# Antibody replacements at the surface of a TfoX domain protein

The surface this antibody Fv covers is made of two helical stretches, one rich in acidic side chains, together with nearby loops and a little strand. It belongs to a bacterial TfoX N-terminal domain-containing protein.

Target sequence: MAYSENIAQRIRSSLEHLANVEEKKMFGSLAFMVNGKMCLTAGPKRMMCRIDPKLHEQEVRKIGCSTVVMRGRNYKGYIHVQEENLKQENDFEHWIELALDFNEQLTSKGK

Starting antibody: VH: QVQLVQSGAEVKKPGASVKVSCKAFGYIFTNYVIHWVRQAPGQGLEWVGWINPSNGKTNYAQKFQGRVTMTRDTSISTAYMELSRLRSDDTAVYYCARILGSKGGFDIWGQGTMVTVSS VL: DIQMTQSPSSVSASVGDRVTIACRASESIGRYLNWYQQRPGKAPQLLIYAASKLQSGVPSRFSGSGSGTDFTLTINSLQPEDFATYYCQQMYDKRSTFGGGTKLEIK

Backbone model:
């Protein structure tokens, strides 16, 4: 169909311990909203991760990674990771950790 | 700073119930699951269960099913654990804990609440 | 439920020694394994998460390794403050479980 159920289930399992996770269907993908903010999406053969923009340039250099581009604009902090580069659990966990760390920055109480 | 502050020590008779509170500070209470862990004197850590404070959903370790009830009051950012039909082997320190971010481990612990069950 | 077996249950060592503590899961838990230190009278403190990642503020003499079912905590060059009890914990399943603990005592 539109998005990979394997990727979606792996993300779902990784977020199981969190209180506020909502799944939202989008065209061609399934978005995981954590505490009201987009965090990760499952695509057809890739995962999108929303990470700290300060880490974007170093992280996007990894194999199978690309910057999200929409209407000709690069979206710093938004990275597509190809499914084939998520086979190793360590690689998958790396991206989940980065996405959740940034999500906590976005959703923590104002300081 | 993020912290969890628990209610004070309790002394109970067998057959009674105890309700321990855990008040959250420094974060949005409804954003994170609260876990409960106990430790009998001289013994190891034993997971009791968790509560999702946003919707009240719970999950309990099998040995506590039917005796433990976890609740929360979101207006005061407080989680509760009630243990009923107390026995002497329920004597323990009871901790609340939560996970910070993506780490998967309990990096924020309450100070613990000693519950003593004696005849 | 997933059972976590720690060994040894206790160990005596001297300041400066290297100590290794093992934890084995009854089924594969990937890398969803945490290590805690507990000093007498205190709440446990997270040392290692995701099998090998050091919690902020934890000295580099602590390290973790392993995946699947077999995991190890290593403490290099023991310091006086390291004499405590150590626990492993799986967070793979929605019902978490702890190992039985390893008490590290001064020789």
């Amino acid at each position: 169909m539109a998005y990979s159920e394997n990727i979606a289930q792996r993300i779902r399992s990784s977020l199981e311990h969190l209180a506020n996770v909502e799944e939202k269907k989008m065209f061609g993908s399934l978005a995981f909203m954590v505490n009201g903010k987009m965090c990760l999406t499952a695509g057809p053969k890739r995962m999108m991760c929303r990470i700290d923009p300060k880490l974007h340039e170093q992280e996007v250099r990894k194999i199978g990674c690309s910057t999200v581009v929409m209407r000709g604009r690069n979206y710093k902090g938004y990275i597509h990771v190809q499914e084939e580069n998520l086979k190793q659990e360590n690689d998958f966990e790396h991206w989940i950790e980065l996405a959740l760390d940034f999500n906590e920055q976005l959703t923590s109480k104002g300081k | 700073q993020v912290q969890l502050v628990q209610s004070g020590a309790e002394v109970k008779k067998p057959g009674a119930s105890v309700k321990v509170s855990c008040k959250a500070f420094g974060y949005i209470f409804t954003n994170y699951v609260i876990h409960w862990v106990r430790q009998a004197p001289g013994q190891g850590l034993e997971w009791v269960g968790w509560i999702n404070p946003s919707n009240g959903k719970t999950n309990y370790a099998q040995k506590f099913q039917g005796r433990v009830t976890m609740t929360r009051d979101t207006s005061i950012s407080t989680a509760y654990m009630e243990l009923s039909r107390l026995r002497s082997d329920d004597t323990a320190v009871y901790y609340c804990a939560r996970i910070l971010g993506s780490k998967g481990g309990f990096d924020i612990w309450g100070q613990g609440t000693m519950v003593t069950v004696s005849s | 439920d997933i059972q976590m077996t720690q060994s040894p249950s206790s160990v005596s060592a001297s300041v400066g020694d290297r100590v290794t503590i093992a934890c084995r899961a009854s089924e594969s838990i990937g890398r969803y394994l945490n290590w805690y230190q507990q000093r007498p009278g205190k709440a446990p403190q997270l040392l290692i998460y995701a099998a090998s990642k050091l919690q902020s503020g934890v000295p580099s003499r602590f390290s973790g390794s392993g995946s699947g079912t077999d995991f190890t905590l290593t403490i290099n060059s023991l310091q006086p403050e390291d004499f405590a009890t150590y626990y492993c914990q799986q967070m793979y399943d929605k019902r978490s479980t702890f190992g039985g603990g390893t008490k590290l005592e001064i020789k």

Numbering is sequential along each chain and follows no antibody scheme. All structures and effects on binding are computed, and none has been tested experimentally.

At the start, the heavy chain meets target His17, Ala19, Asn35 and the acidic helix, while the light chain forms salt bridges with target Glu93 and Glu97. Each design is made from, and compared with, the best one so far, called the template.

## Heavy-chain Asn31 to Tyr and Tyr32 to Arg

In CDR-H1, Asn31 rests against target Asn35, and Tyr32 grazes target Ala19 and Glu104. What happens when they become Tyr and Arg?

Prediction: The modelled interaction gets weaker, and the starting design remains the template. No reliable pose emerges, so contacts cannot explain the loss.

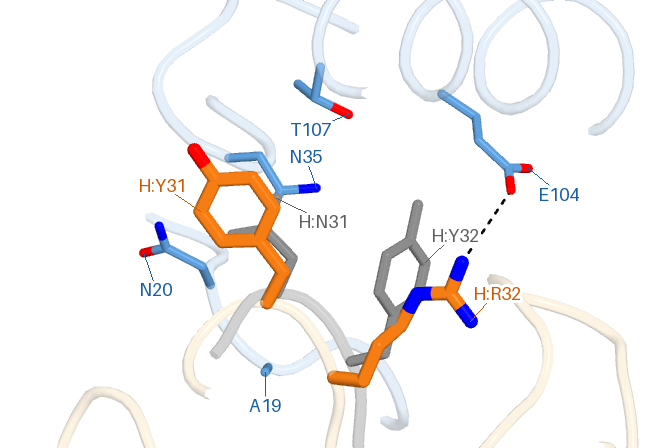
Heavy-chain Asn31 to Tyr and Tyr32 to Arg near target Ala19, Asn35 and Glu104, with old side chains gray, new ones orange and target residues blue. Throughout, dashed lines are the polar contacts of just the one model drawn; some don't hold up in repeat predictions, and the text doesn't count them.

## Heavy-chain Gly101 to Ile

Gly101 in CDR-H3 only brushes target His17, Leu18 and Glu104. What does a branched hydrocarbon side chain do here?

Prediction: Affinity is predicted to rise sharply, and this design becomes the template. Ile101 lies against target Leu18, Asn103, Glu104 and Thr107, and its backbone hydrogen-bonds to His17 and Glu104. CDR-H1 also gains contacts with target Asn35 and Thr107. Isoleucine probably fills space between the target's loop and helix while steadying a backbone that glycine leaves flexible.

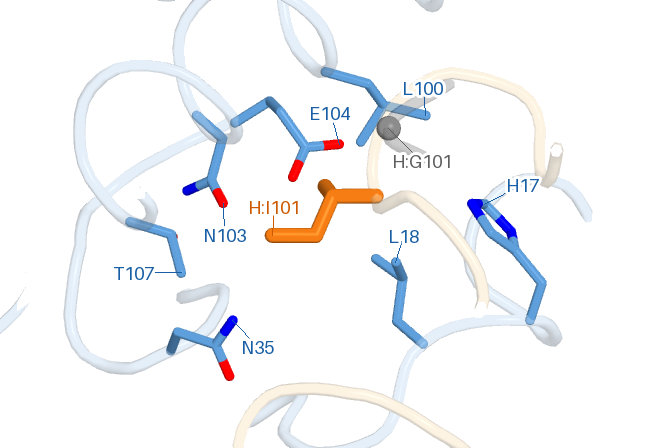
Heavy-chain Gly101 to Ile among target His17, Leu18, Asn103, Glu104 and Thr107.

## Heavy-chain Asn52 to Phe

Asn52 in CDR-H2 touches target Ala19 and hydrogen-bonds to its backbone. How does phenylalanine compare?

Prediction: This design is expected to be a much weaker binder and is dropped. Its placement is uncertain, but phenylalanine cannot supply the amide's hydrogen bond and may be too bulky here.

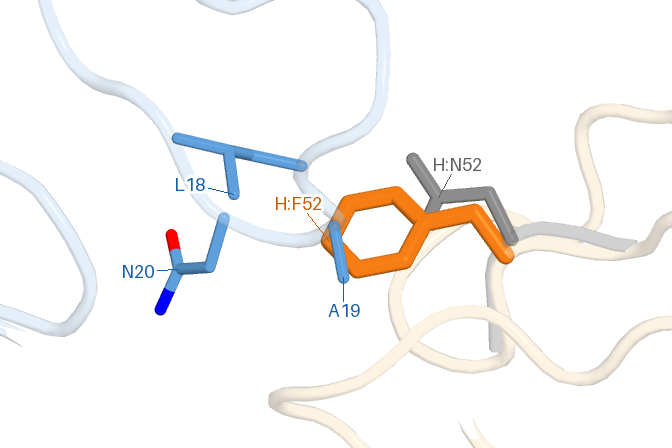
Heavy-chain Asn52 to Phe, laid onto the template's pose beside target Leu18, Ala19 and Asn20.

## Heavy-chain Ile99 to Asn and Ile101 to Glu

Ile99 leans on target His17, and Ile101 sits between target Leu18 and the acidic helix. What if both turn polar?

Prediction: Modelled affinity falls steeply, so both isoleucines stay. There is no dependable pose. Lost nonpolar contact and repulsion from target Glu104 are plausible causes, though the two replacements cannot be separated.

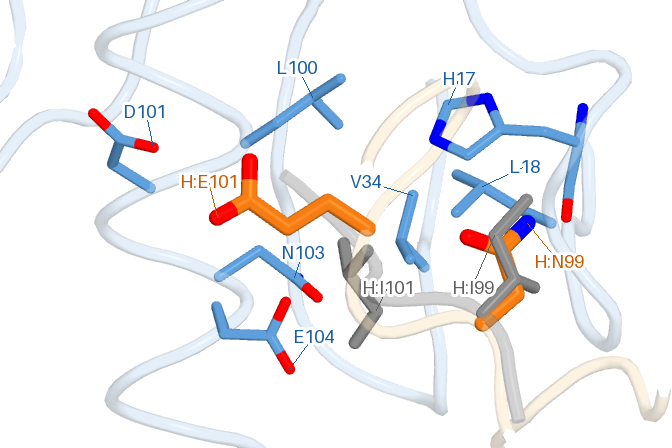
Heavy-chain Ile99 to Asn and Ile101 to Glu, laid onto the template's pose near target His17, Leu18 and Glu104.

## Heavy-chain Ile99 to Leu and Ile101 to Ala

Suppose the same pair stays nonpolar. What follows when leucine replaces Ile99 against target His17, and alanine replaces Ile101 against target Leu18 and the helix?

Prediction: The modelled interaction gets far weaker, leaving the template unchanged. Leu99 still meets target His17. Ala101 keeps its backbone bond to His17 and its contact with Leu18 but loses the helix, which suggests that its side chain is too short to span the gap.

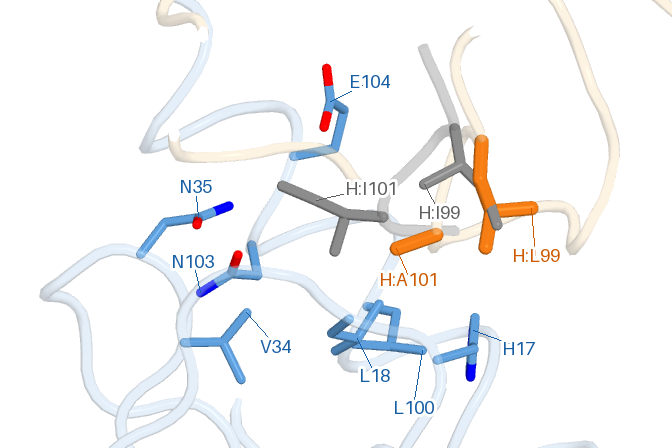
Heavy-chain Ile99 to Leu and Ile101 to Ala near target His17, Leu18, Asn103 and Glu104.

## Light-chain Ala50 to Lys

Ala50 in CDR-L2 hardly reaches target Glu97. What is the effect of a long, positive side chain?

Prediction: Lysine is expected to impair binding and is not kept. It finds no stable partner on the target, while CDR-H1 gains some contacts and loses others. A nearby opposite charge evidently does not guarantee a salt bridge, and the cause of the loss is unclear.

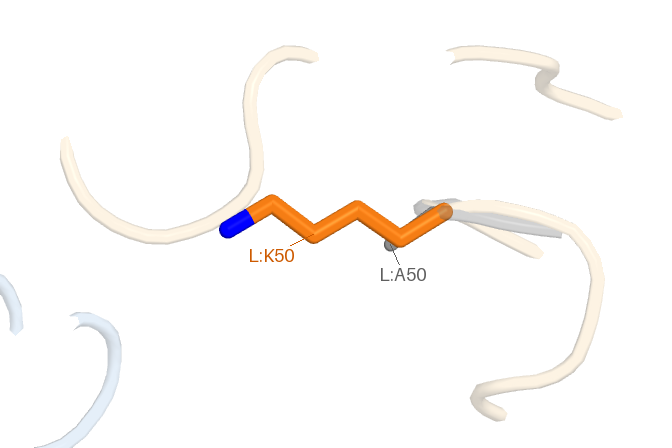
Light-chain Ala50 to Lys, with the template laid onto the new pose and no target residue close enough to draw.

## Heavy-chain Ile101 to Arg

Ile101 touches target Leu18, Asn103, Glu104 and Thr107. How does arginine fare so near the acidic helix?

Prediction: Computed affinity falls a long way, and isoleucine stays. Arg101 forms salt bridges with target Glu97 and Asp101, but the packing and backbone bonds of Ile101 disappear, along with several CDR-H1 contacts. A close fit seems to matter more here than charge pairing.

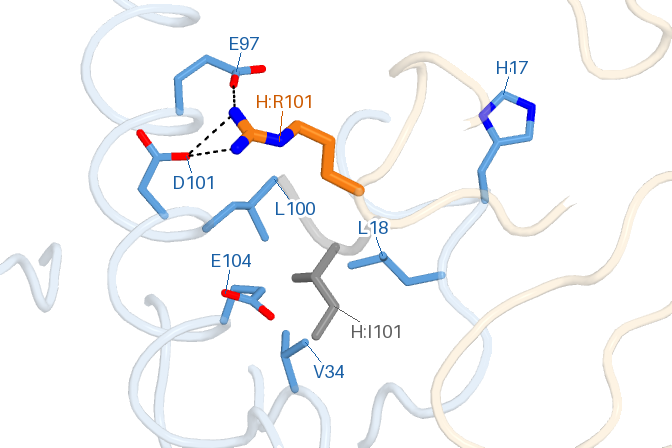
Heavy-chain Ile101 to Arg with target Leu18, Glu97, Asp101 and Glu104.

## Heavy-chain Asn52 to Tyr and Leu100 to Asn

Asn52 bonds to the backbone of target Ala19, while heavy-chain Leu100 lies against target Glu104. What do tyrosine and asparagine do in their places?

Prediction: A much weaker binder is expected, and neither replacement is kept. The pose is unresolved. The result resembles that of Phe52, hinting that rings fit poorly there, although Asn100 may contribute.

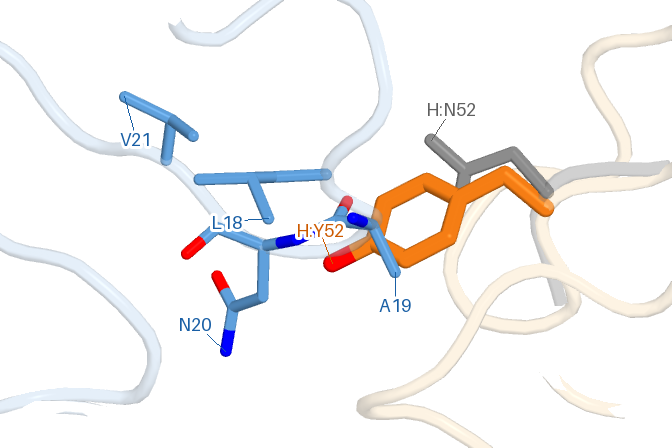
Heavy-chain Asn52 to Tyr, laid onto the template's pose near target Ala19 and Asn20.

## Heavy-chain Ile99 to Thr and light-chain Arg31 to Tyr

Ile99 contacts target His17, and Arg31 in CDR-L1 pairs with target Glu93 and Glu97. What comes of giving both positions a hydroxyl-bearing side chain?

Prediction: The modelled interaction weakens, so the template stands. Thr99 makes no lasting contact, and Tyr31 merely skims target Glu93. Both the lost packing and the lost salt bridges could matter.

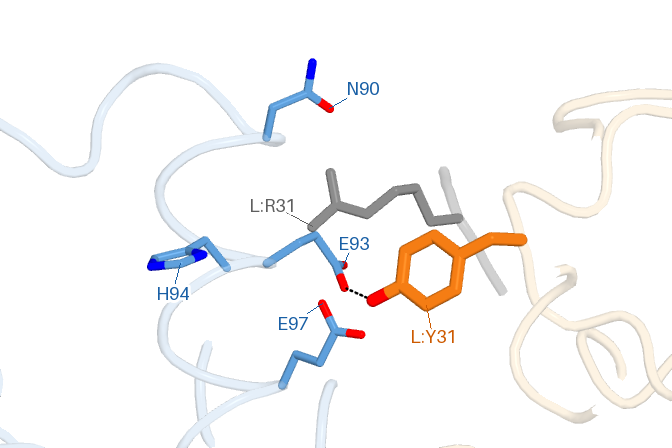
Light-chain Arg31 to Tyr near target Asn90, Glu93 and Glu97.

## Heavy-chain Ser102 to Arg and light-chain Ala50 to Lys

Ser102 touches target Asp101 and hydrogen-bonds to Glu104 through both side chain and backbone; Ala50 grazes target Glu97. What if both become positive?

Prediction: The pair is predicted to impair binding severely and is set aside. Arg102 forms a salt bridge with target Glu104, as Lys50 does with Glu97, but CDR-H1 loses hydrogen bonds to target Asn35 and Glu104. The new ion pairs may not repay that disturbance or the cost of shedding water.

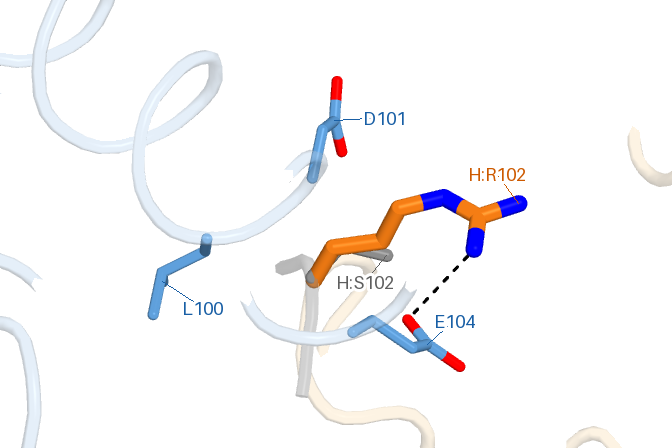
Heavy-chain Ser102 to Arg beside target Leu100, Asp101 and Glu104.

## Heavy-chain Asn31 to Ser and Ser102 to Val

Asn31 meets target Asn35 and Thr107, and Ser102 bonds to target Glu104. How do serine and valine serve instead?

Prediction: Expected affinity falls greatly, and the template is retained. No trustworthy pose shows why. Valine lacks the hydroxyl that bonds to the target, but shortening residue 31 may also count.

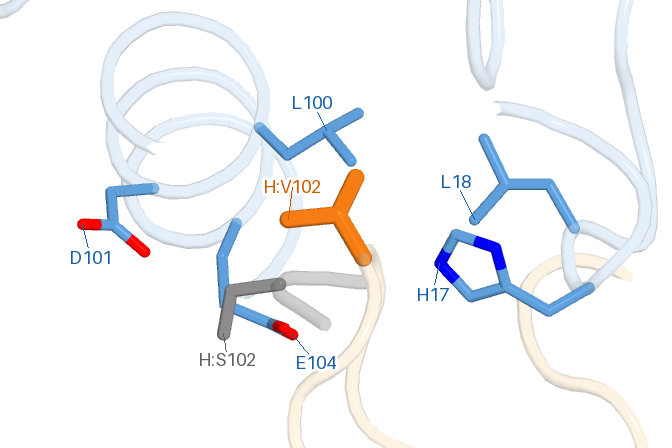
Heavy-chain Ser102 to Val, laid onto the template's pose near target Asp101 and Glu104.

## Heavy-chain Pro53 to Val and Ile99 to Thr

Pro53 in CDR-H2 makes glancing contact with target Ala19, and Ile99 rests on target His17. What results from valine and threonine?

Prediction: The modelled interaction becomes much weaker, and the design is dropped. Val53 has no steady partner, Thr99 scarcely reaches target His17, and heavy-chain Ile101 loses target Asn103. These modest changes do not fully explain the loss; proline may also help shape its loop.

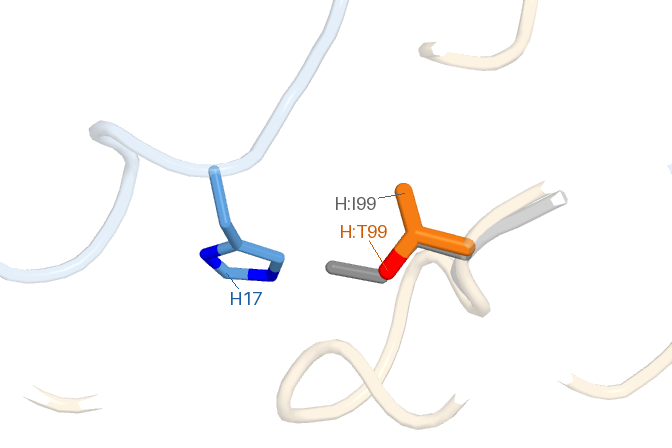
Heavy-chain Ile99 to Thr beside target His17.

## Heavy-chain Ile99 to Tyr and Ser102 to Trp

With Ile99 against target His17 and Ser102 against target Asp101 and Glu104, what happens when both become large aromatics?

Prediction: This is expected to be a far weaker binder, so neither ring is carried forward. The model cannot place it reliably, which leaves crowding around CDR-H3 as only a possible reason.

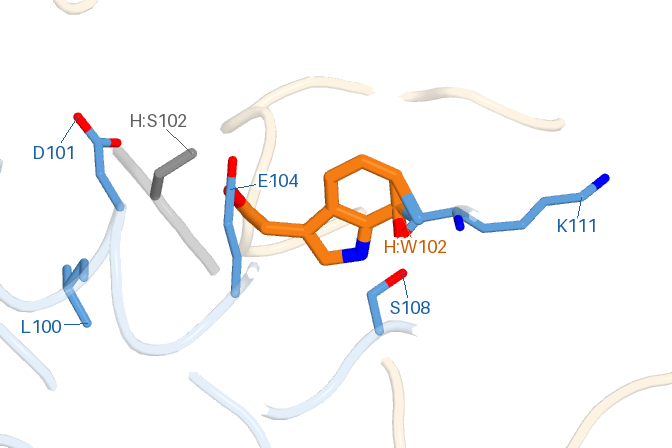
Heavy-chain Ser102 to Trp near target Leu100, Asp101 and Glu104.

## Heavy-chain Val33 to Ile and Ile101 to Ala

Val33 touches target Leu18 and Ala19, while Ile101 spans from Leu18 to the helix. What if the first grows and the second shrinks?

Prediction: Computed affinity drops sharply, and the template holds. Ile33 keeps valine's partners, but Ala101 retains only its backbone bond to target His17. As with the earlier alanine design, lost contact with the helix is a likely cause.

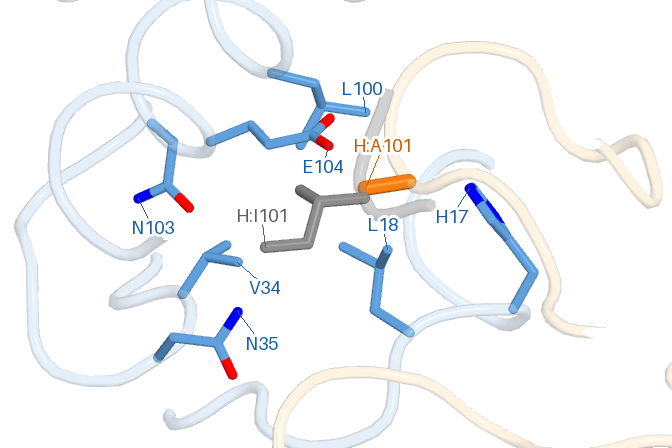
Heavy-chain Ile101 to Ala among target His17, Leu18, Asn103 and Glu104.

## Heavy-chain Leu100 to Ser and Gly104 to Arg

In CDR-H3, Leu100 lies against target Glu104, and Gly104 just brushes target His17. How does the loop fare with serine and arginine?

Prediction: The modelled interaction gets stronger, making this the new template. The pose shifts, with Arg104 lying along target His17 and hydrogen-bonding to the backbone of target Ser13. Ser100 makes only light contact, and CDR-H1 trades some contacts for others. Arginine's reach may explain the gain, but neither replacement is tested alone.

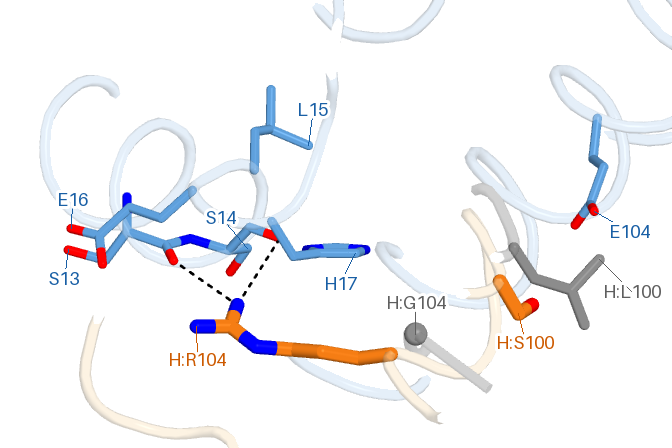
Heavy-chain Leu100 to Ser and Gly104 to Arg near target Ser13, His17 and Glu104.

## Heavy-chain Ser54 to Tyr and light-chain Tyr92 to Arg

Ser54 in CDR-H2 hydrogen-bonds to target Asn20, and Tyr92 in CDR-L3 skims target Glu16. What do tyrosine and arginine change?

Prediction: Together they are predicted to improve binding, and both join the template. Tyr54 covers target Ala19 and Asn20, while Arg92 still only skims Glu16. Heavy-chain Ile28 and Tyr32 gain contacts with target Ser108. The ring's broader surface may help, though its share cannot be isolated.

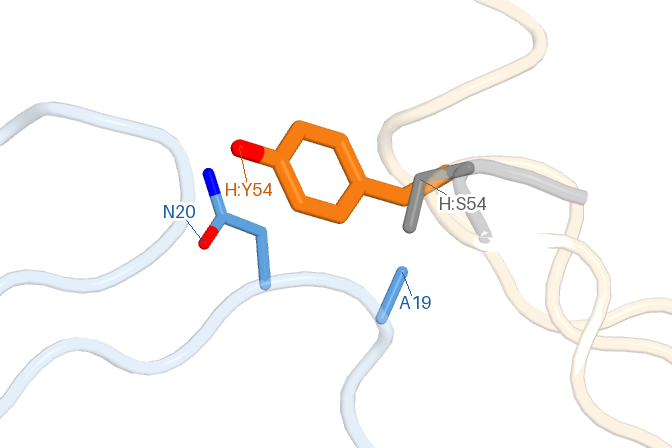
Heavy-chain Ser54 to Tyr beside target Ala19 and Asn20.

## Heavy-chain Tyr32 to Ser and light-chain Arg31 to His

Tyr32 now hydrogen-bonds to target Glu104 and touches Ser108; Arg31 forms a salt bridge with target Glu93. What follows when both are shortened?

Prediction: Modelled affinity falls, so the template stays. Ser32 only grazes target Ala19. His31 hydrogen-bonds to target Asn90 and touches Glu93 without a salt bridge. A looser hold at both ends of the acidic helix is the likely cost.

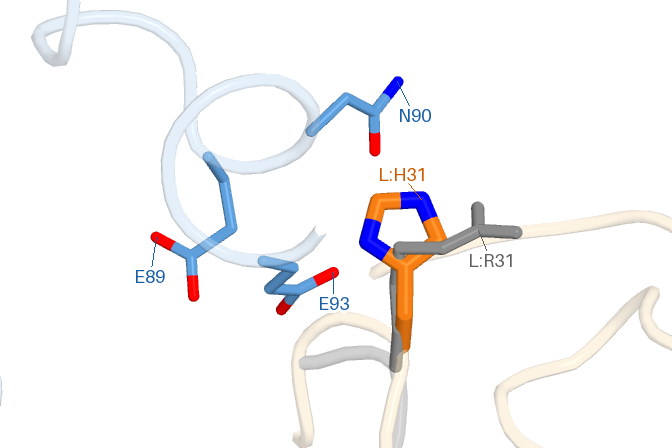
Light-chain Arg31 to His near target Glu89, Asn90 and Glu93.

## Heavy-chain Tyr32 to Ser and Ser102 to Tyr

Both residues hydrogen-bond to target Glu104, and Ser102 also bonds to target Asp101. What if they exchange side chains?

Prediction: The exchange is expected to impair binding greatly and is not adopted. Tyr102 lies against target Leu100, Asp101 and Glu104 without serine's hydrogen bonds, and Ser32 no longer reaches Glu104. Packing apparently cannot stand in for this polar network.

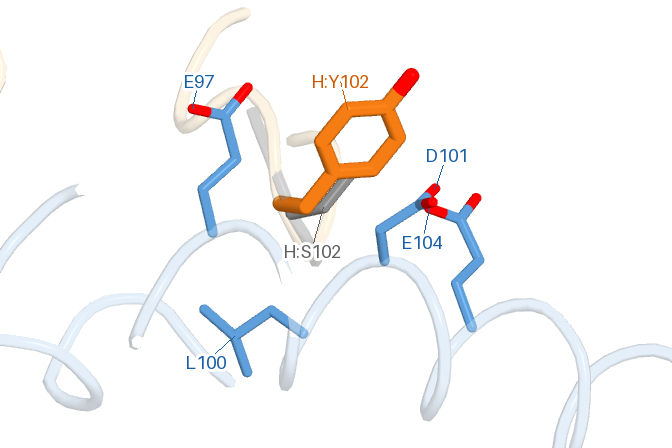
Heavy-chain Ser102 to Tyr beside target Leu100, Asp101 and Glu104.

## The resulting antibody

The best design overall carries heavy-chain Ser54 to Tyr, Leu100 to Ser, Gly101 to Ile and Gly104 to Arg, with light-chain Tyr92 to Arg. Its interface is modelled with confidence, and it is expected to be a much stronger binder than the start.

Final antibody: VH: QVQLVQSGAEVKKPGASVKVSCKAFGYIFTNYVIHWVRQAPGQGLEWVGWINPYNGKTNYAQKFQGRVTMTRDTSISTAYMELSRLRSDDTAVYYCARISISKRGFDIWGQGTMVTVSS VL: DIQMTQSPSSVSASVGDRVTIACRASESIGRYLNWYQQRPGKAPQLLIYAASKLQSGVPSRFSGSGSGTDFTLTINSLQPEDFATYYCQQMRDKRSTFGGGTKLEIK

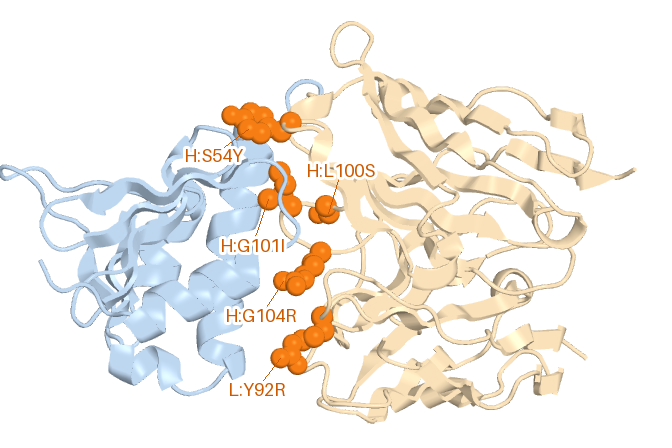
The whole final complex, with the target pale blue, the antibody pale orange and side chains that differ from the start as orange spheres.

## What does this target want from a binder?

The predictions favor a CDR-H3 that bridges target His17 and Leu18 to the acidic helix. Heavy-chain Ile101 has the clearest support: a branched, nonpolar side chain fares much better than glycine or arginine, and designs with alanine or glutamate also do poorly. Paired replacements suggest keeping heavy-chain Ile99 against target His17, and the small hydroxyl side chain of heavy-chain Ser102 for target Asp101 and Glu104.

Around that core, the models favor the amide of heavy-chain Asn52 at the backbone of target Ala19. Less directly, they support heavy-chain Tyr32 at target Glu104 and positive light-chain Arg31 at target Glu93. Heavy-chain Ser100 with Arg104, and heavy-chain Tyr54 with light-chain Arg92, are supported only as pairs.

The predictions argue against rings at heavy-chain position 52, bulk at heavy-chain position 102, and adding positive charge simply because the target is acidic. Designs that gain salt bridges while giving up existing packing and hydrogen bonds are expected to bind more weakly.